# Reading a nanobody interface, one mutation at a time

The target is a YCII-related domain-containing protein from Actinomycetes, and the sequence here may be one domain of it. Its site is mostly helical, with a few strand residues, and mixes hydrophobic side chains, small alanines and glycines, and acidic glutamates.

Target sequence: MKYLVMIQGTQASYDAMEGRPSPGNPVWSEADLAAMFAHMGAINDDLAETGELVDGNGLAAPAQSRTVLAGPDGKPVITDGPYGETKEVLAGYWVVDCASLERVTEIAARVVACPEPEGSTPSPVVIRPIDSGPEA

Starting nanobody (VHH) sequence: QVQLVETGGGLVQPGGSLRLSCAASGFTSSDAATGWARQVPGKGLEWVSRIYNFGYILYQDSVKGRFTISRDNAKSTVYLQMNSLKPEDTAVYYCAKLTVIDGEVTALWGQGTQVTVSS

Modelled complex:
Amino acid sequence: MKYLVMIQGTQASYDAMEGRPSPGNPVWSEADLAAMFAHMGAINDDLAETGELVDGNGLAAPAQSRTVLAGPDGKPVITDGPYGETKEVLAGYWVVDCASLERVTEIAARVVACPEPEGSTPSPVVIRPIDSGPEA
Amino acid sequence: QVQLVETGGGLVQPGGSLRLSCAASGFTSSDAATGWARQVPGKGLEWVSRIYNFGYILYQDSVKGRFTISRDNAKSTVYLQMNSLKPEDTAVYYCAKLTVIDGEVTALWGQGTQVTVSS
Repeated sequence: MKYLVMIQGTQASYDAMEGRPSPGNPVWSEADLAAMFAHMGAINDDLAETGELVDGNGLAAPAQSRTVLAGPDGKPVITDGPYGETKEVLAGYWVVDCASLERVTEIAARVVACPEPEGSTPSPVVIRPIDSGPEA
Repeated sequence: QVQLVETGGGLVQPGGSLRLSCAASGFTSSDAATGWARQVPGKGLEWVSRIYNFGYILYQDSVKGRFTISRDNAKSTVYLQMNSLKPEDTAVYYCAKLTVIDGEVTALWGQGTQVTVSS
């Protein structure tokens, strides 16, 4: 069964990784970034070896996002940029094909254990089962 | 064992361009980042750019908009495209790889390639 494992973040957390700290978002050193990305890479490699990895990506900061809404006369309304600096948005994800929710929970626990600078506000890792389409 | 080999250095006029290449013997999950540092004459070693796992990229402010780092995973090669070069960019450029083993971050350095920006 396929599951989406969602890593949450904020514009403020992305800013801290680029050297702009804020309350709950201390700056990330070179070593902090290296440790985090190595941890995530190891999870990715292990999932590939077990055949559980379907897809996985980190996403760019919300400042680079575009929102498209329905507008008058069938013309879309387009807004660029973030919702707000503290709004939690999807920062990264995996799609995994696992035998059970218990197995996916083990994977998510490993993601939560990812090293972060002291003083960081933890963000949850959210698991959502992926509905099978008519072709599944 | 991983080895890093830099190429592409040379003499160029101000405003010119160069492309540096860093060939590695391979990448592993322990390799968190690859990048470029430079030794400016009379100054210490400074980071220029790094590319992390999953494609996260950082640049030193002085090179943003002029330099572009990229990685070709099929060739195990990291590139630094340097445009609008200034005399201040004159340095020995080193490729580096950050590896994390048992929570400890270490760097592996190449031998360096000279970049000279002069009339």

Nothing here is measured in a laboratory: structures and binding outcomes alike are computed. Numbering is sequential along each chain and follows no antibody scheme.

At the start, the binder's CDR2 loop meets target M17, E18, E30, L33, F37, M40, G41 and N44, while framework residue W47 also touches target E30. CDR1 reaches target A34, A38 and D45, and CDR3 lies against target A31, A34 and A38. Each variant is made from, and compared with, the best design so far, called the current lead.

## 1. S30->G

How would you characterise the binding outcome of S30->G? Predicted binding improves greatly, and this variant becomes the current lead.

In CDR1, serine makes no steady target contact, and glycine only grazes target A38. Binder S29 also loses its hydrogen bond to target D45, so the contacts do not explain the gain. Glycine may let the loop adopt a shape that a side chain hinders.

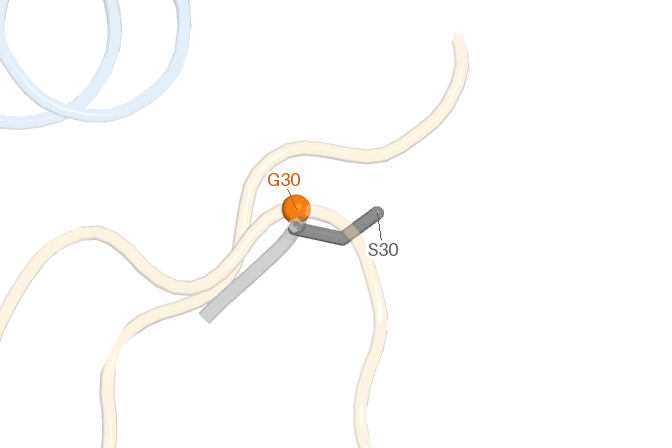
Close-up of S30->G, with the old side chain gray and the new residue orange; target residues, blue in close-ups, are too distant to be drawn here. The close-ups each come from a single predicted structure, whose polar contacts are dashed; the discussion ignores those that don't recur across predictions.

## 2. L58->K

What would you expect from L58->K? Expect stronger binding, probably, so the mutation is carried forward.

Leucine and lysine at this CDR2 position both just brush target M17, E18 and L33. Nearby, binder Y56 gains a hydrogen bond to target E18 and packing against L33. A positive charge may suit this acidic neighbourhood and help the tyrosine settle.

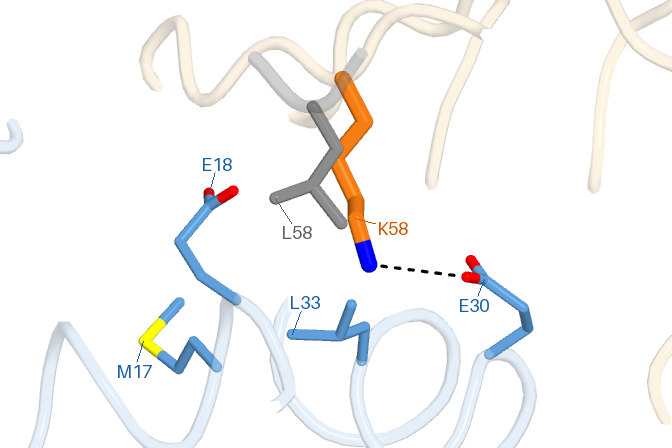
L58->K beside target M17, E18, E30 and L33.

## 3. Y56->H

Does Y56->H improve affinity? No, predicted affinity drops sharply, and the current lead stands.

This CDR2 tyrosine rests against target M17, L33 and F37, and hydrogen bonds to E18 and the M17 backbone. Histidine keeps some of these contacts but loses L33 and the backbone bond, while binder F54 leaves target G41. The smaller ring probably cannot span the patch.

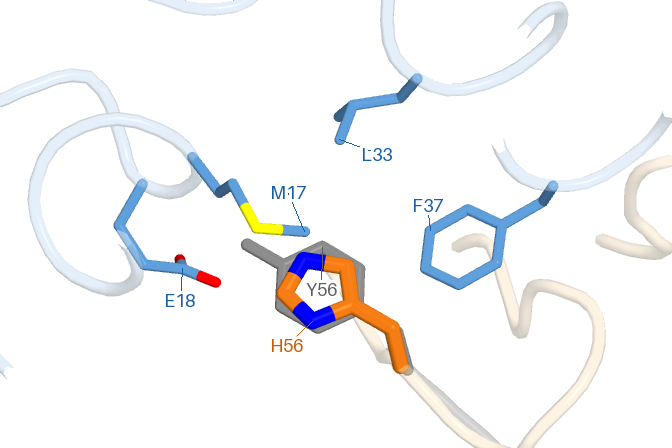
Y56->H with target M17, E18, L33 and F37.

## 4. R50->G

How does binding fare with R50->G? Modelled binding is impaired, so arginine stays.

In CDR2, R50 lies against target E30 and forms a salt bridge with it. Glycine has no lasting target contact. Binder W47 gains packing on target E30, and binder L98 on target A34, but these apparently cannot replace the charge pair.

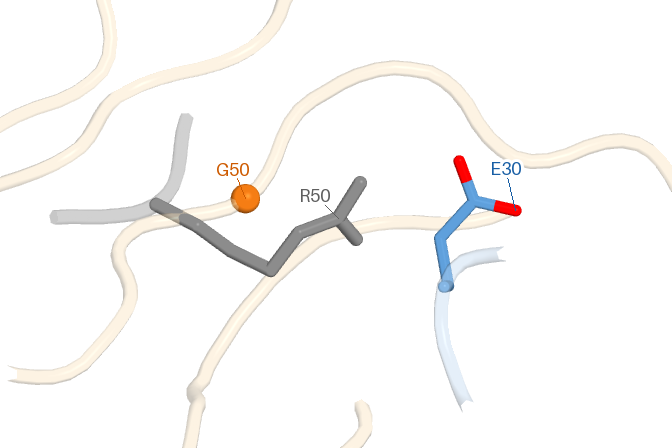
R50->G next to target E30.

## 5. Y56->L

What should happen if Y56->L is applied? Expect much weaker binding; the current lead keeps its tyrosine.

Leucine still meets target L33 and F37, but gives up the packing on M17 and the hydrogen bonds to its backbone and to E18. Binder F54 trades target G41 for F37, and binder K58 gains packing on target L33. Hydrophobic contact alone seems insufficient at a position that also has polar partners.

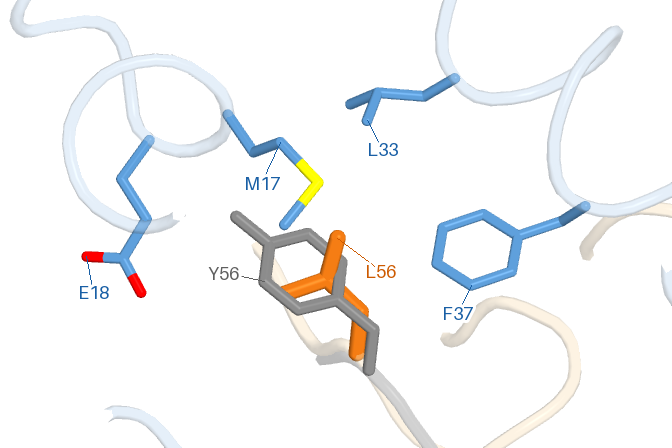
Y56->L among target M17, E18, L33 and F37.

## 6. L98->E

Can you tell whether L98->E raises affinity? Yes, computed affinity improves, and the mutation joins S30->G + L58->K in the current lead.

Neither residue at this CDR3 position touches the target steadily. The only contact gained is between binder K58 and target L33. The effect may be indirect, perhaps through loop shape, but the contacts leave the cause open.

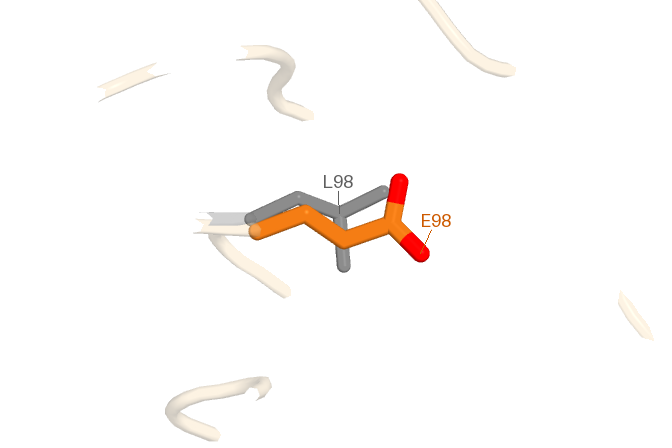
L98->E, with no target residue near enough to be drawn.

## 7. G30->L

How would you describe binding after G30->L? It is predicted to be severely impaired, and glycine is retained.

Where the CDR1 glycine skims target A38, leucine packs against target A42. Meanwhile, binder V105 in CDR3 loses its contact with target A34. The added bulk may disturb how the binder sits, showing that a new contact need not be a net gain.

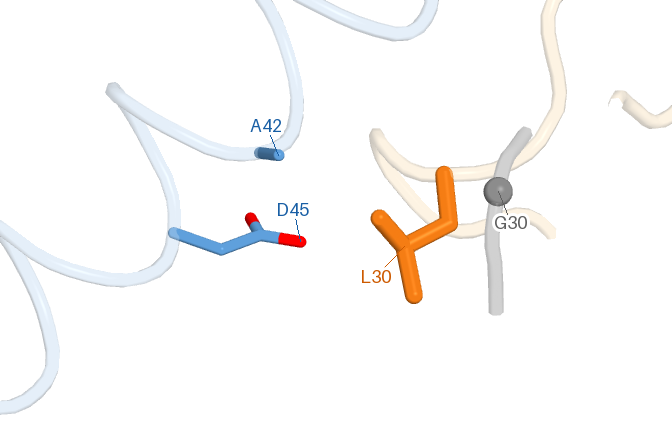
G30->L near target A42 and D45.

## 8. F54->M

What would you anticipate from F54->M? Expect far weaker binding, which leaves the current lead unchanged.

The CDR2 phenylalanine covers target M40, G41 and N44. Methionine keeps N44 and picks up F37, but loses M40 and G41. Glycine leaves a helix surface exposed, and a flat, rigid ring plausibly covers it better than a flexible chain does.

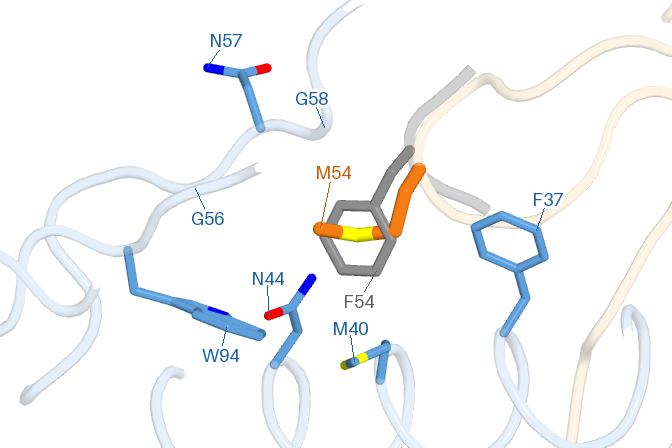
F54->M with target F37, M40, N44, G56, N57, G58 and W94.

## 9. N53->H

Is affinity higher with N53->H? No, modelled affinity drops, so asparagine remains.

This CDR2 asparagine packs against target F37 and hydrogen bonds to its backbone. Histidine touches F37 and G41 without that bond, and binder A32 loses contact with target A38. The compact amide seems to offer a geometry that the ring cannot reproduce.

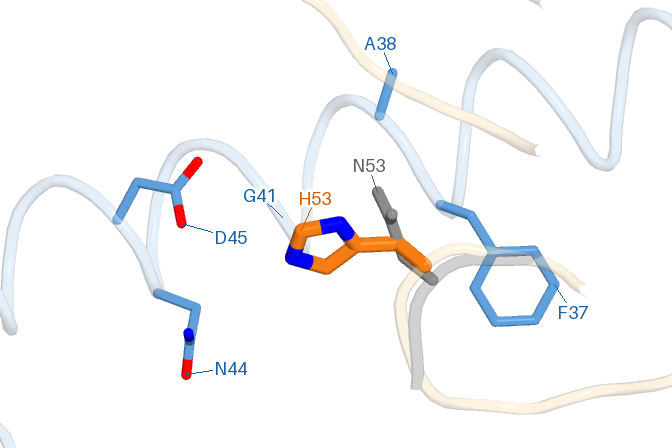
N53->H beside target F37, A38, G41, N44 and D45.

## 10. Y52->T

What is the binding outcome of Y52->T? Predicted binding is greatly impaired, and the variant is set aside.

In CDR2, Y52 leans on target L33 and F37. With threonine, the binder cannot be placed reliably, so its new contacts are unknown. A short, branched side chain probably falls short of the hydrophobic surface that the ring reaches.

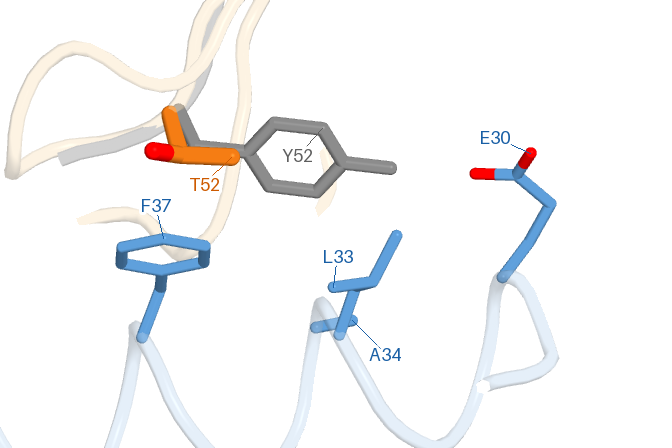
Y52->T laid onto the earlier design's pose, with target E30, L33, A34 and F37.

## 11. F54->R

What would you expect if the binder carried F54->R? Expect much weaker binding, so phenylalanine stays.

The ring lies over target M40, G41 and N44, whereas the arginine variant has no trustworthy bound arrangement. Since uncharged methionine also fares badly, charge is unlikely to be the whole story. Both replacements lack the aromatic face.

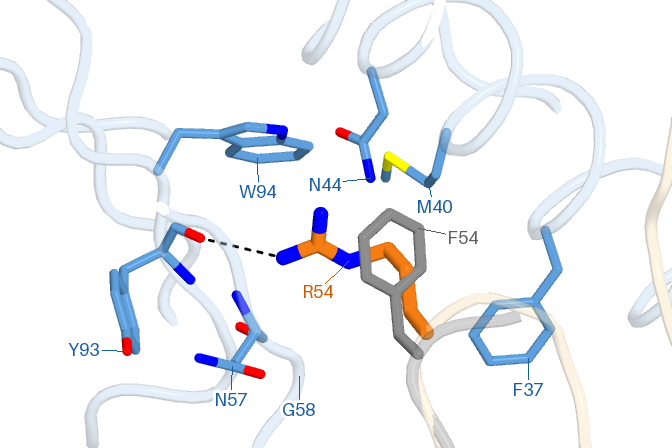
F54->R with target F37, M40, N44, N57, G58, Y93 and W94.

## 12. Y56->R

Does Y56->R strengthen affinity for the target? No, computed affinity falls steeply, and the current lead holds.

Tyrosine combines packing on target M17, L33 and F37 with a hydrogen bond to E18. Arginine could in principle pair with that glutamate, but no dependable pose emerges. Taken with histidine and leucine, this suggests that the position needs both a large ring and a polar tip.

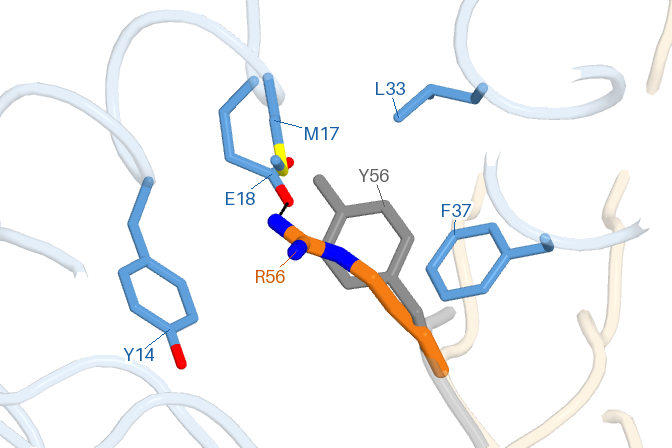
Y56->R among target Y14, M17, E18, L33 and F37.

## 13. A32->F

How would you characterise binding with A32->F? Modelled binding is heavily impaired, and alanine is kept.

This CDR1 alanine nestles against target A34 and A38. Phenylalanine finds no steady contact, and the pose shifts. Binder R50, F54 and Y56 lose their packing on target E30, G41 and L33, respectively. The ring appears too large for such a close approach.

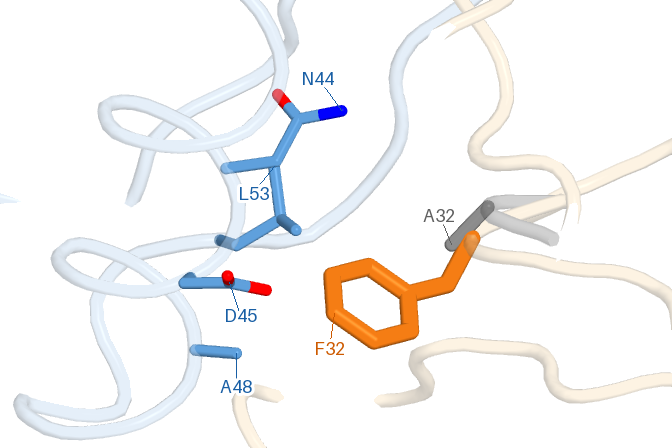
A32->F with the old binder laid onto the new pose, showing target N44, D45, A48 and L53.

## 14. V100->T

What is likely to follow from V100->T? Expect weaker binding, so the current lead retains valine.

Both residues at this CDR3 position pack against target A34 and A38, so the contacts alone do not account for the loss. Threonine has nearly valine's shape but swaps a methyl for a hydroxyl, which is probably costly to bury against nonpolar alanines.

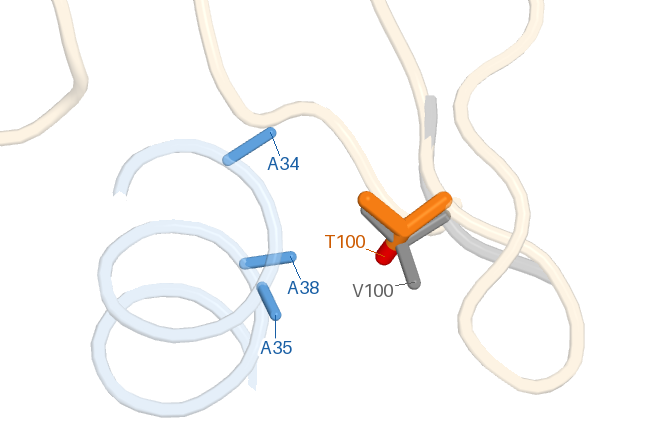
V100->T against target A34, A35 and A38.

## 15. G30->A

Would G30->A improve affinity? No, predicted affinity drops, and glycine stays.

In place of glycine's light touch on target A38, alanine makes a backbone hydrogen bond to target D45. Binder S29 regains its own bond to D45, while binder A32 loses its packing on target A38. Serine, leucine and alanine all trail glycine, suggesting that even a small side chain compromises the fit of CDR1.

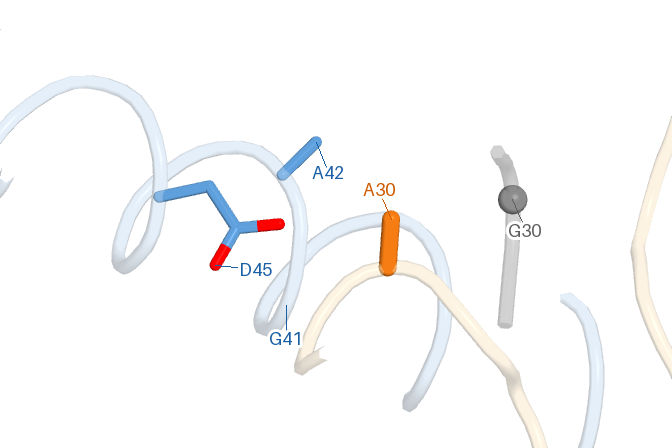
G30->A with the old binder laid onto the new pose, showing target G41, A42 and D45.

## 16. A32->W

How does binding respond to A32->W? Computed binding is far poorer, and the mutation is not carried forward.

Alanine fits against target A34 and A38, but the tryptophan variant cannot be positioned with confidence. As with phenylalanine, the likely cause is a bulky ring in a space suited to a methyl group.

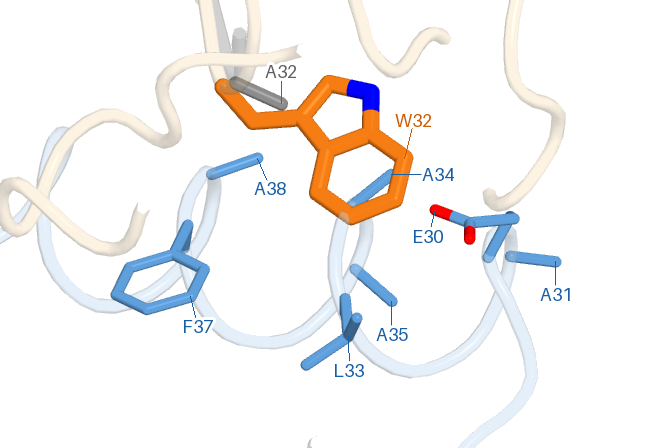
A32->W laid onto the earlier design's pose, with target E30, A31, L33, A34, A35, F37 and A38.

## The best design and what the target favors

The best design of the series carries S30->G + L58->K + L98->E. It is predicted to bind far better than the start, and its interface is modelled with confidence.

Final sequence: QVQLVETGGGLVQPGGSLRLSCAASGFTSGDAATGWARQVPGKGLEWVSRIYNFGYIKYQDSVKGRFTISRDNAKSTVYLQMNSLKPEDTAVYYCAKETVIDGEVTALWGQGTQVTVSS

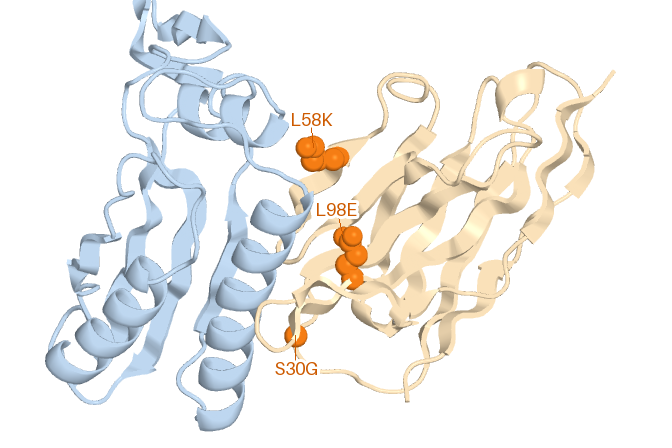
The whole final complex, with the target pale blue, the binder pale orange and the side chains that differ from the start as orange spheres.

The predictions favor an interface carried by aromatic residues in CDR2. Binder Y52 covers target L33 and F37, and binder F54 lies over target M40, G41 and N44. Binder Y56 spans target M17, L33 and F37 while hydrogen bonding to E18. Around these rings, they favor well-placed polar groups: binder R50 for a salt bridge with target E30, and binder N53 for a bond to the target's F37 backbone. In the final model, binder K58 bonds to the backbone of target M17 and rests on L33.

Against target A31, A34 and A38, the favored design sets compact nonpolar residues: binder A32, V100 and V105, the last of which is never varied. The predictions also prefer glycine at binder position 30 and glutamate over leucine at 98, although neither makes a firm target contact.

They argue against replacing the CDR2 aromatics, giving up the salt bridge or the asparagine's backbone bond, adding bulk at binder positions 30 and 32, or putting a hydroxyl at binder position 100.